The target is the thiazole biosynthesis protein ThiS from Brevibacillus.

Target sequence: MIVQLNGKKVELAEEITTVRALLASYSLQEKIVVVERNGEIIDRSAYEQTPIADGDRIEIVHFVGGG

Starting nanobody, numbered sequentially along the chain: QVQLQESGGGLVQPGGSLRLSCAASGFTFSDKNMYWVRQAPEKGLEWVSTIKSDGITTYYKDSVKGRFTVSRDNAKNTLYLQMNSLKPEDAAQYYCATYSDEEEHEAYRGQGTQVTVSS

This is the structural model for those sequences.
Amino acid sequence: MIVQLNGKKVELAEEITTVRALLASYSLQEKIVVVERNGEIIDRSAYEQTPIADGDRIEIVHFVGGG
Amino acid sequence: QVQLQESGGGLVQPGGSLRLSCAASGFTFSDKNMYWVRQAPEKGLEWVSTIKSDGITTYYKDSVKGRFTVSRDNAKNTLYLQMNSLKPEDAAQYYCATYSDEEEHEAYRGQGTQVTVSS
């Protein structure tokens, strides 16, 4: 599927169907991030339940800190 | 070159208030969504609030909703966080941050300002 990720089109592997899977594909699952999907911020508790669909606009902001 | 400088931190008692400021330069401030994040001594960095470039659309971490208000003044390139009803768990180093158009997913942030809440 194709999504807009941080303003650019990205083709995602077909097994990437949730926000958690998307974060894992970028090695961000244990990092401090803010995820926005289609203008709505996705809470960490909802990562496993939030689907990724073709044409979604997603922003992932990774905050580097703590070492 | 993006530069962010936080200020306004300090020592307050529980129930007190502080107003944080973030001075921004090196980018078109009015085009960027802005974020507040914080880092407590025993915790990692956590997201606190977002304000979109329109200056109207805001988001808050559930634990700060109703107590914190994020705002921005695009004419002064300044981001604000009004913190009311402060609790001990709010004590942290507070950072403002913004995301560039880069694919690396990394936010720029300043050096932070310390908020201490003690009885």

All structures and outcomes here are computed predictions, and none has been measured.

Trial 1 makes Y35F in the binder's CDR1 and Y99N in its CDR3, where the tyrosines touch target F63 and V61, respectively. Predicted binding is about the same, so the starting design remains the parent. The variant cannot be placed reliably on the target, leaving its contacts unknown.

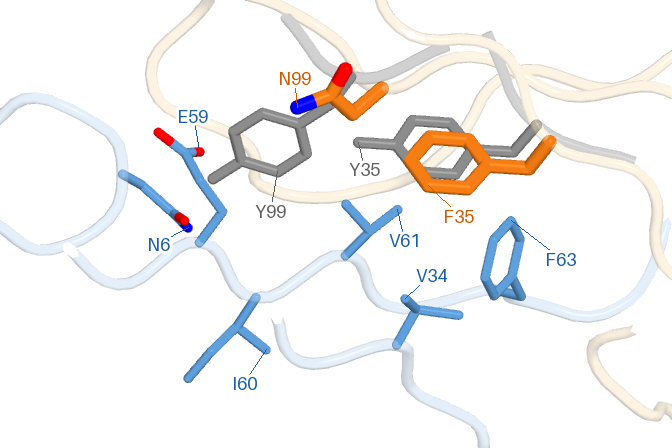
Y35F and Y99N near target V61 and F63, with old side chains gray, new ones orange and target residues blue. Throughout, dashed lines are the polar contacts of just the one model drawn; the description keeps to bonds found in a majority of the models.

Trial 2 combines E103S and H105Y. Binder E103 has no stable contact, while H105 shares a backbone hydrogen bond with target H62. The variant is predicted to bind much like the parent and is set aside. Its pose is too uncertain to show what the tyrosine reaches.

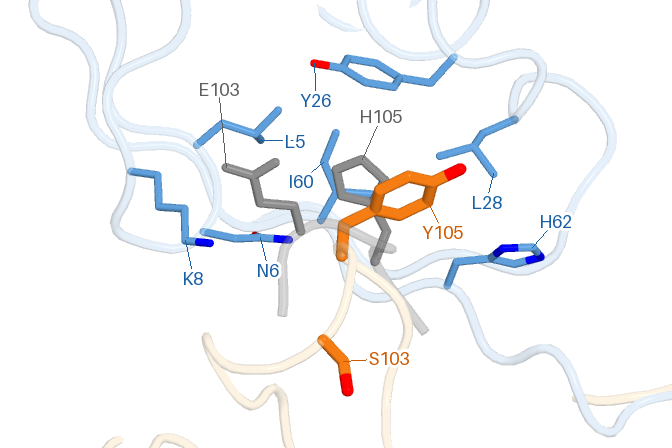
E103S and H105Y with target L5, Y26, L28 and H62.

Trial 3 makes H105V and A107M. Both original residues hydrogen-bond to target H62 through their backbones, and A107 also touches target F63. The pair is predicted to bind worse. No dependable pose emerges, though either new side chain might disturb the backbone pairing.

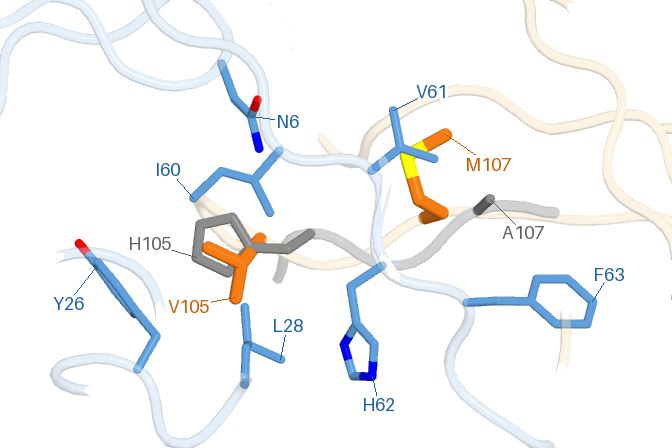
H105V and A107M with target I60, H62 and F63.

In trial 4, A97L and A107T replace two alanines that lie against target F63. Predicted binding worsens. Crowding is conceivable, particularly at 107, but the placement is too uncertain to support an explanation.

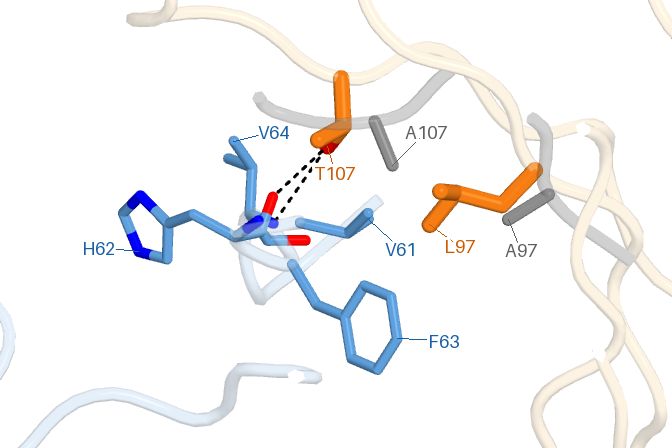
A97L and A107T beside target V61 through V64.

Trial 5 introduces Y99K and E106S at positions touching target V61 and V64, respectively. Predicted binding hardly changes, and the parent stays. K99 keeps the V61 contact and forms a salt bridge with target E59, while S106 only grazes target H62. A gain at one position may offset a loss at the other.

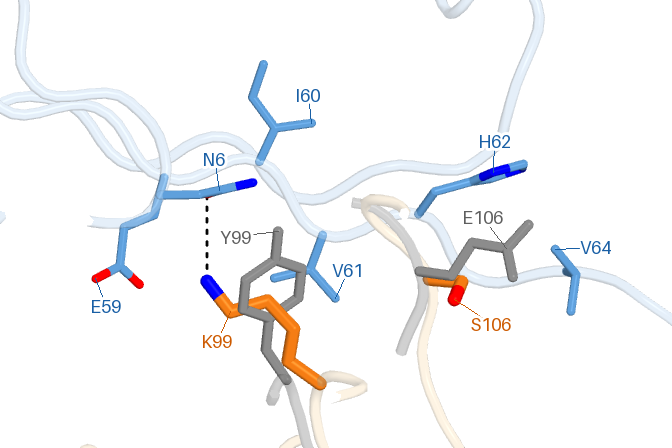
Y99K and E106S with target E59, V61, H62 and V64.

Trial 6 makes D101T and E102H, replacing CDR3 residues that have no lasting target contact. The variant is predicted to bind about as well as the parent and is not kept. T101 remains unengaged, H102 brushes target N6, and binder R109 now meets target G65. The acidic side chains seem to matter little.

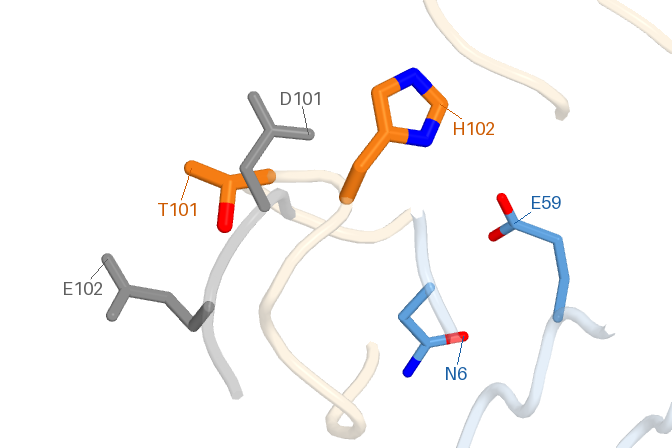
D101T and E102H near target N6 and E59, with the old binder overlaid on the new pose.

Trial 7 pairs A97Y with H105F. In the parent, A97 touches target F63 and H105 bonds to the backbone of target H62. This design is predicted to bind far better and becomes the parent.

Y97 lies against target F63 and V64 and hydrogen-bonds to the V64 backbone. F105 keeps the H62 bond and settles among target L5, N6, Y26, L28 and I60. Elsewhere, binder W47 reaches target F63, K52 adds a salt bridge to target E59, and Y59 hydrogen-bonds to target E36. The new rings probably bury nonpolar surface that alanine and histidine leave exposed, although their contributions cannot be separated.

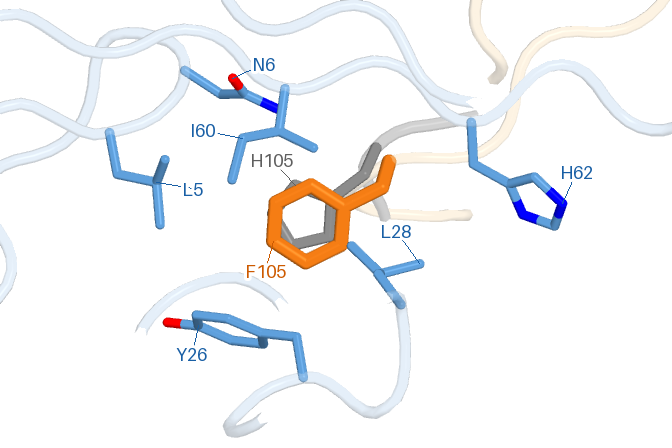
H105F among target L5, N6, Y26, L28, I60 and H62.

Trial 8 makes Y97I and E104W. Y97 holds target F63 and V64, and E104 has a backbone hydrogen bond with target N6. The result is predicted to bind far worse, and it has no reliable pose. Isoleucine lacks tyrosine's reach and hydroxyl, which may matter, but the bulky tryptophan could also be responsible.

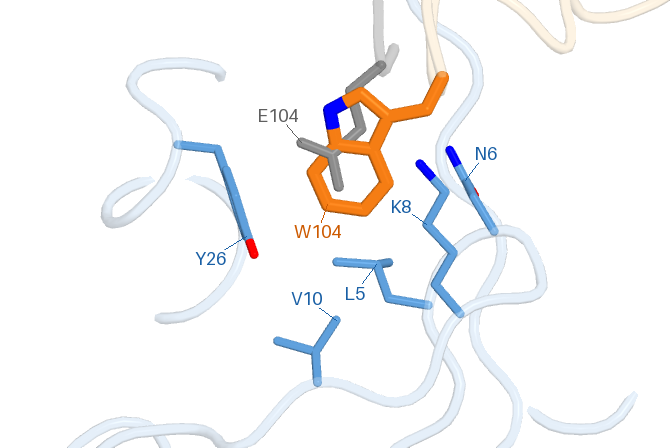
E104W with target L5, N6, K8, V10 and Y26.

Trial 9 tests E104M and F105Y, changing the residue bonded to target N6 and the ring in the patch around target L5 and I60. Predicted binding is worse. M104 keeps the backbone bond and touches target L5 and Y26. Y105 retains only L28 and the H62 bond, and binder Y108 loses target V64. The added hydroxyl may suit this greasy patch poorly, or methionine may compete for the space.

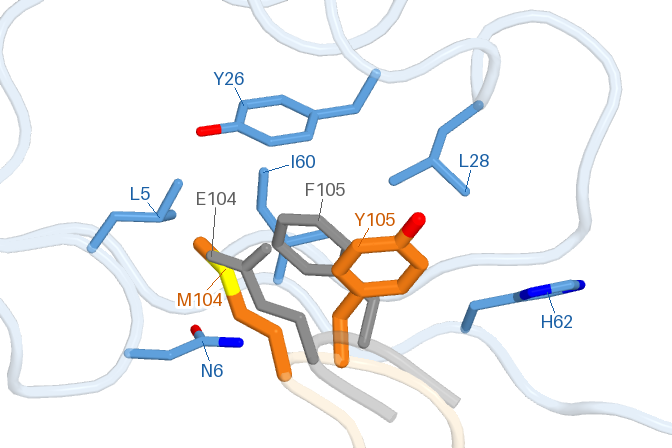
E104M and F105Y with target L5, Y26, L28 and I60.

Trial 10 combines the reversion Y97A with E106A. Both parent residues touch target V64, and Y97 also bonds to its backbone and contacts target F63. The variant is predicted to bind much worse. A97 reaches only F63, while A106 skims target H62 and V64. Binder R109 gains a hydrogen bond to the V64 backbone, and E104 loses its bond to target N6. Uncovering V64 from both positions is a plausible cause.

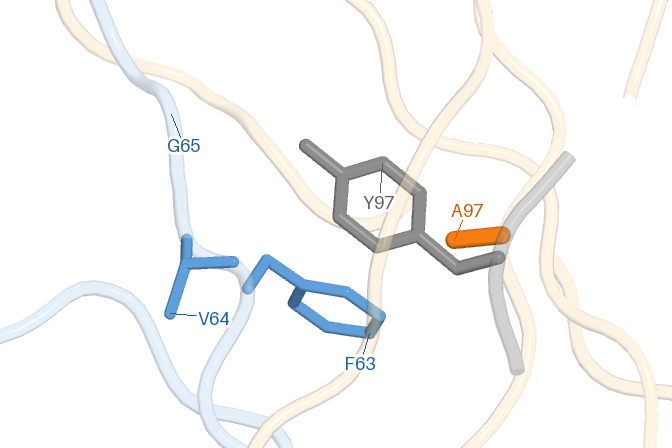
Y97A beside target F63, V64 and G65.

Trial 11 makes Y35W and Y59K. Y35 rests on target V34, V61 and F63, while Y59 in CDR2 touches target E36, G39 and I41 and hydrogen-bonds to E36. Predicted binding stays level, so the parent is retained. W35 keeps V61 and F63, and K59 keeps I41 and bonds to the G39 backbone. Binder Y99 gains hydrogen bonds to target E59 and I60, but E104 loses target N6 and A107 loses target F63. These shifts may cancel.

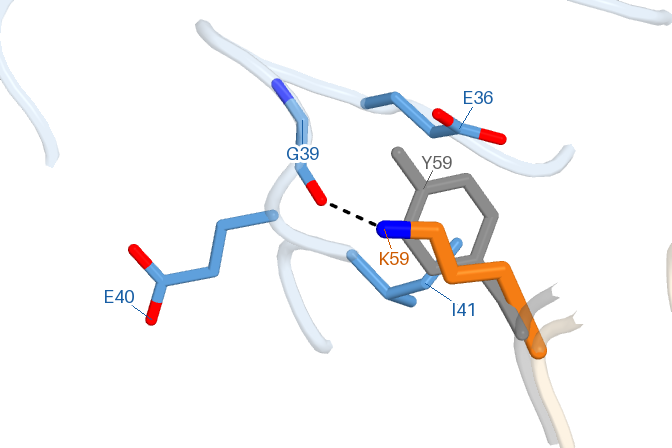
Y59K with target E36, G39, E40 and I41.

Trial 12 introduces K52P and F105P. K52 forms salt bridges with target E36 and E59, and F105 covers the nonpolar patch while pairing with target H62. Binding is predicted to be far worse, with no trustworthy pose. Proline offers no charge, aromatic ring or backbone NH, so it could remove these interactions and distort either loop.

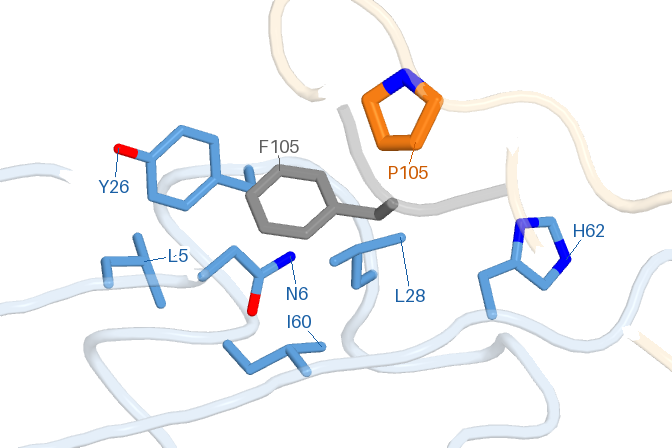
F105P near target L5, Y26, I60 and H62, with the variant overlaid on the parent's pose.

In trial 13, Y59V and F105M replace the ring against target E36, G39 and I41 and the ring in the nonpolar patch. The pair is predicted to bind far worse. V59 touches only I41. M105 keeps target L5, Y26, I60 and the H62 bond but loses N6 and L28. Reduced coverage at both sites, along with the missing E36 hydrogen bond, may explain the drop.

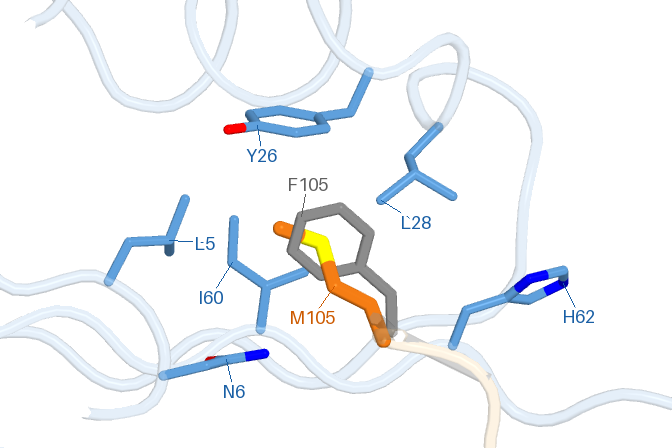
F105M with target L5, N6, Y26, L28 and I60.

Trial 14 makes N33D and Y35D in CDR1. N33 lightly brushes target E59, and Y35 covers target V34, V61 and F63. Predicted binding is much worse, and the variant cannot be positioned with confidence. Negative charge is probably unwelcome beside a glutamate and against hydrophobic side chains.

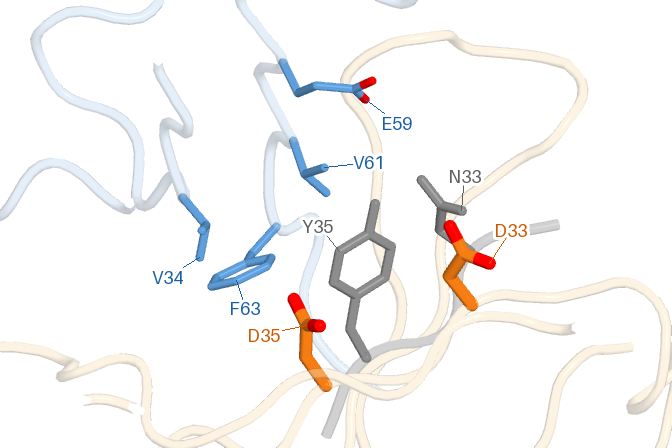
N33D and Y35D with target V34, E59, V61 and F63.

Trial 15 pairs K52R with Y108M. K52 bridges to target E36 and E59, and Y108 leans on target V64. The variant is predicted to bind worse. R52 keeps only the E36 bridge and sits close to the like-charged target R57, while M108 has no stable contact. Backbone bonds from binder E104 to target N6 and from A107 to target V64 also disappear. Repulsion and a looser CDR3 could both contribute.

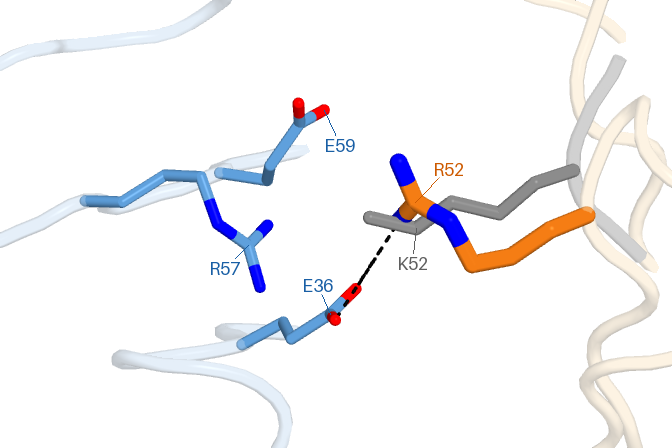
K52R with target E36, R57 and E59.

Trial 16 makes Y99R and E106K. In this parent Y99 has no consistent contact, and E106 touches target V64. The design is predicted to bind better and becomes the parent. K106 lies along target H62 and V64, while R99 only grazes target N6, I60 and V61. Binder K52 loses its bridge to target E59, and F105 loses target N6. The added H62 contact or a less negative CDR3 may help, but the contacts do not clearly explain the gain.

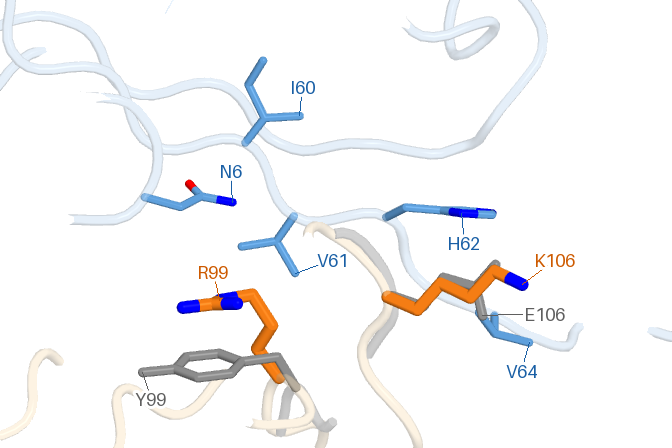
Y99R and E106K with target N6, I60, V61, H62 and V64.

Trial 17 combines Y35D and F105M. Y35 contacts target V34, V61 and F63, and F105 contacts target L5, Y26, L28 and I60. Predicted binding is far worse, and the parent stands. D35 retains only F63, M105 loses L28, and binder E104 loses its bond to target N6. Thinner hydrophobic contact is the likely reason, though neither substitution is tested alone.

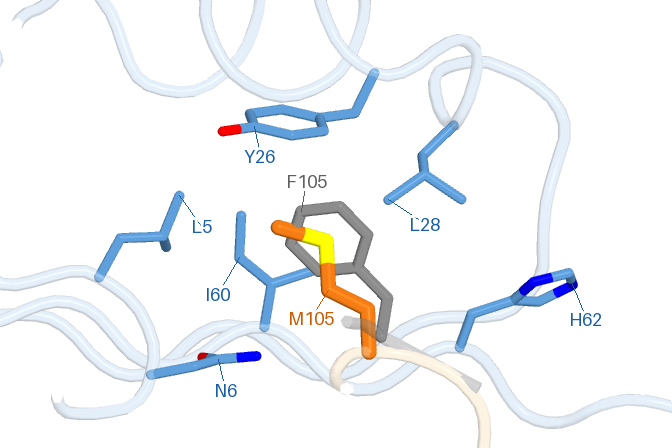
F105M beside target L5, Y26, L28, I60 and H62.

The best design overall comes from trial 16. It carries A97Y, Y99R, H105F and E106K, has a confidently modelled interface, and is predicted to bind far better than the start.

Final sequence: QVQLQESGGGLVQPGGSLRLSCAASGFTFSDKNMYWVRQAPEKGLEWVSTIKSDGITTYYKDSVKGRFTVSRDNAKNTLYLQMNSLKPEDAAQYYCYTRSDEEEFKAYRGQGTQVTVSS

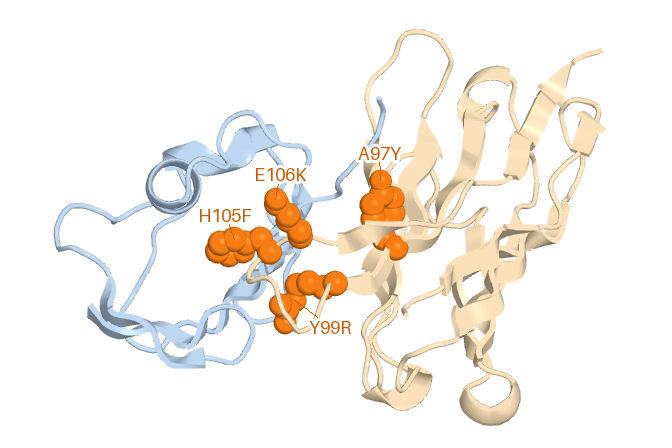
The final complex, with the target pale blue, the binder pale orange and the substituted side chains as orange spheres.

The predictions favor a binder that covers two largely nonpolar areas of ThiS. At target F63 and V64, they favor tyrosine at binder position 97, which supplies both a ring and a hydrogen bond. Binder Y35, V37, L45 and W47 surround F63, and Y108 adds cover on V64. At target L5, Y26, L28 and I60, they favor phenylalanine at 105. Backbone bonds from binder 105 and 107 to target H62, and from 107 to V64, align CDR3 between these areas, and alanine remains the preferred residue at 107.

Around the edge, the favored design meets target E36 with K52 and Y59 and carries R99 together with K106. Position 35 appears to accept other aromatic rings, and lysine at 59 is tolerated alongside W35, while the changes tried at 101 to 103 make little difference.

Because every substitution is tested in a pair, the cautions are inferences. The predictions disfavor aspartate at 35, alanine or aliphatic replacements for Y97, tyrosine, methionine or proline in place of F105, larger residues at 107, valine at 59, and proline or arginine at 52.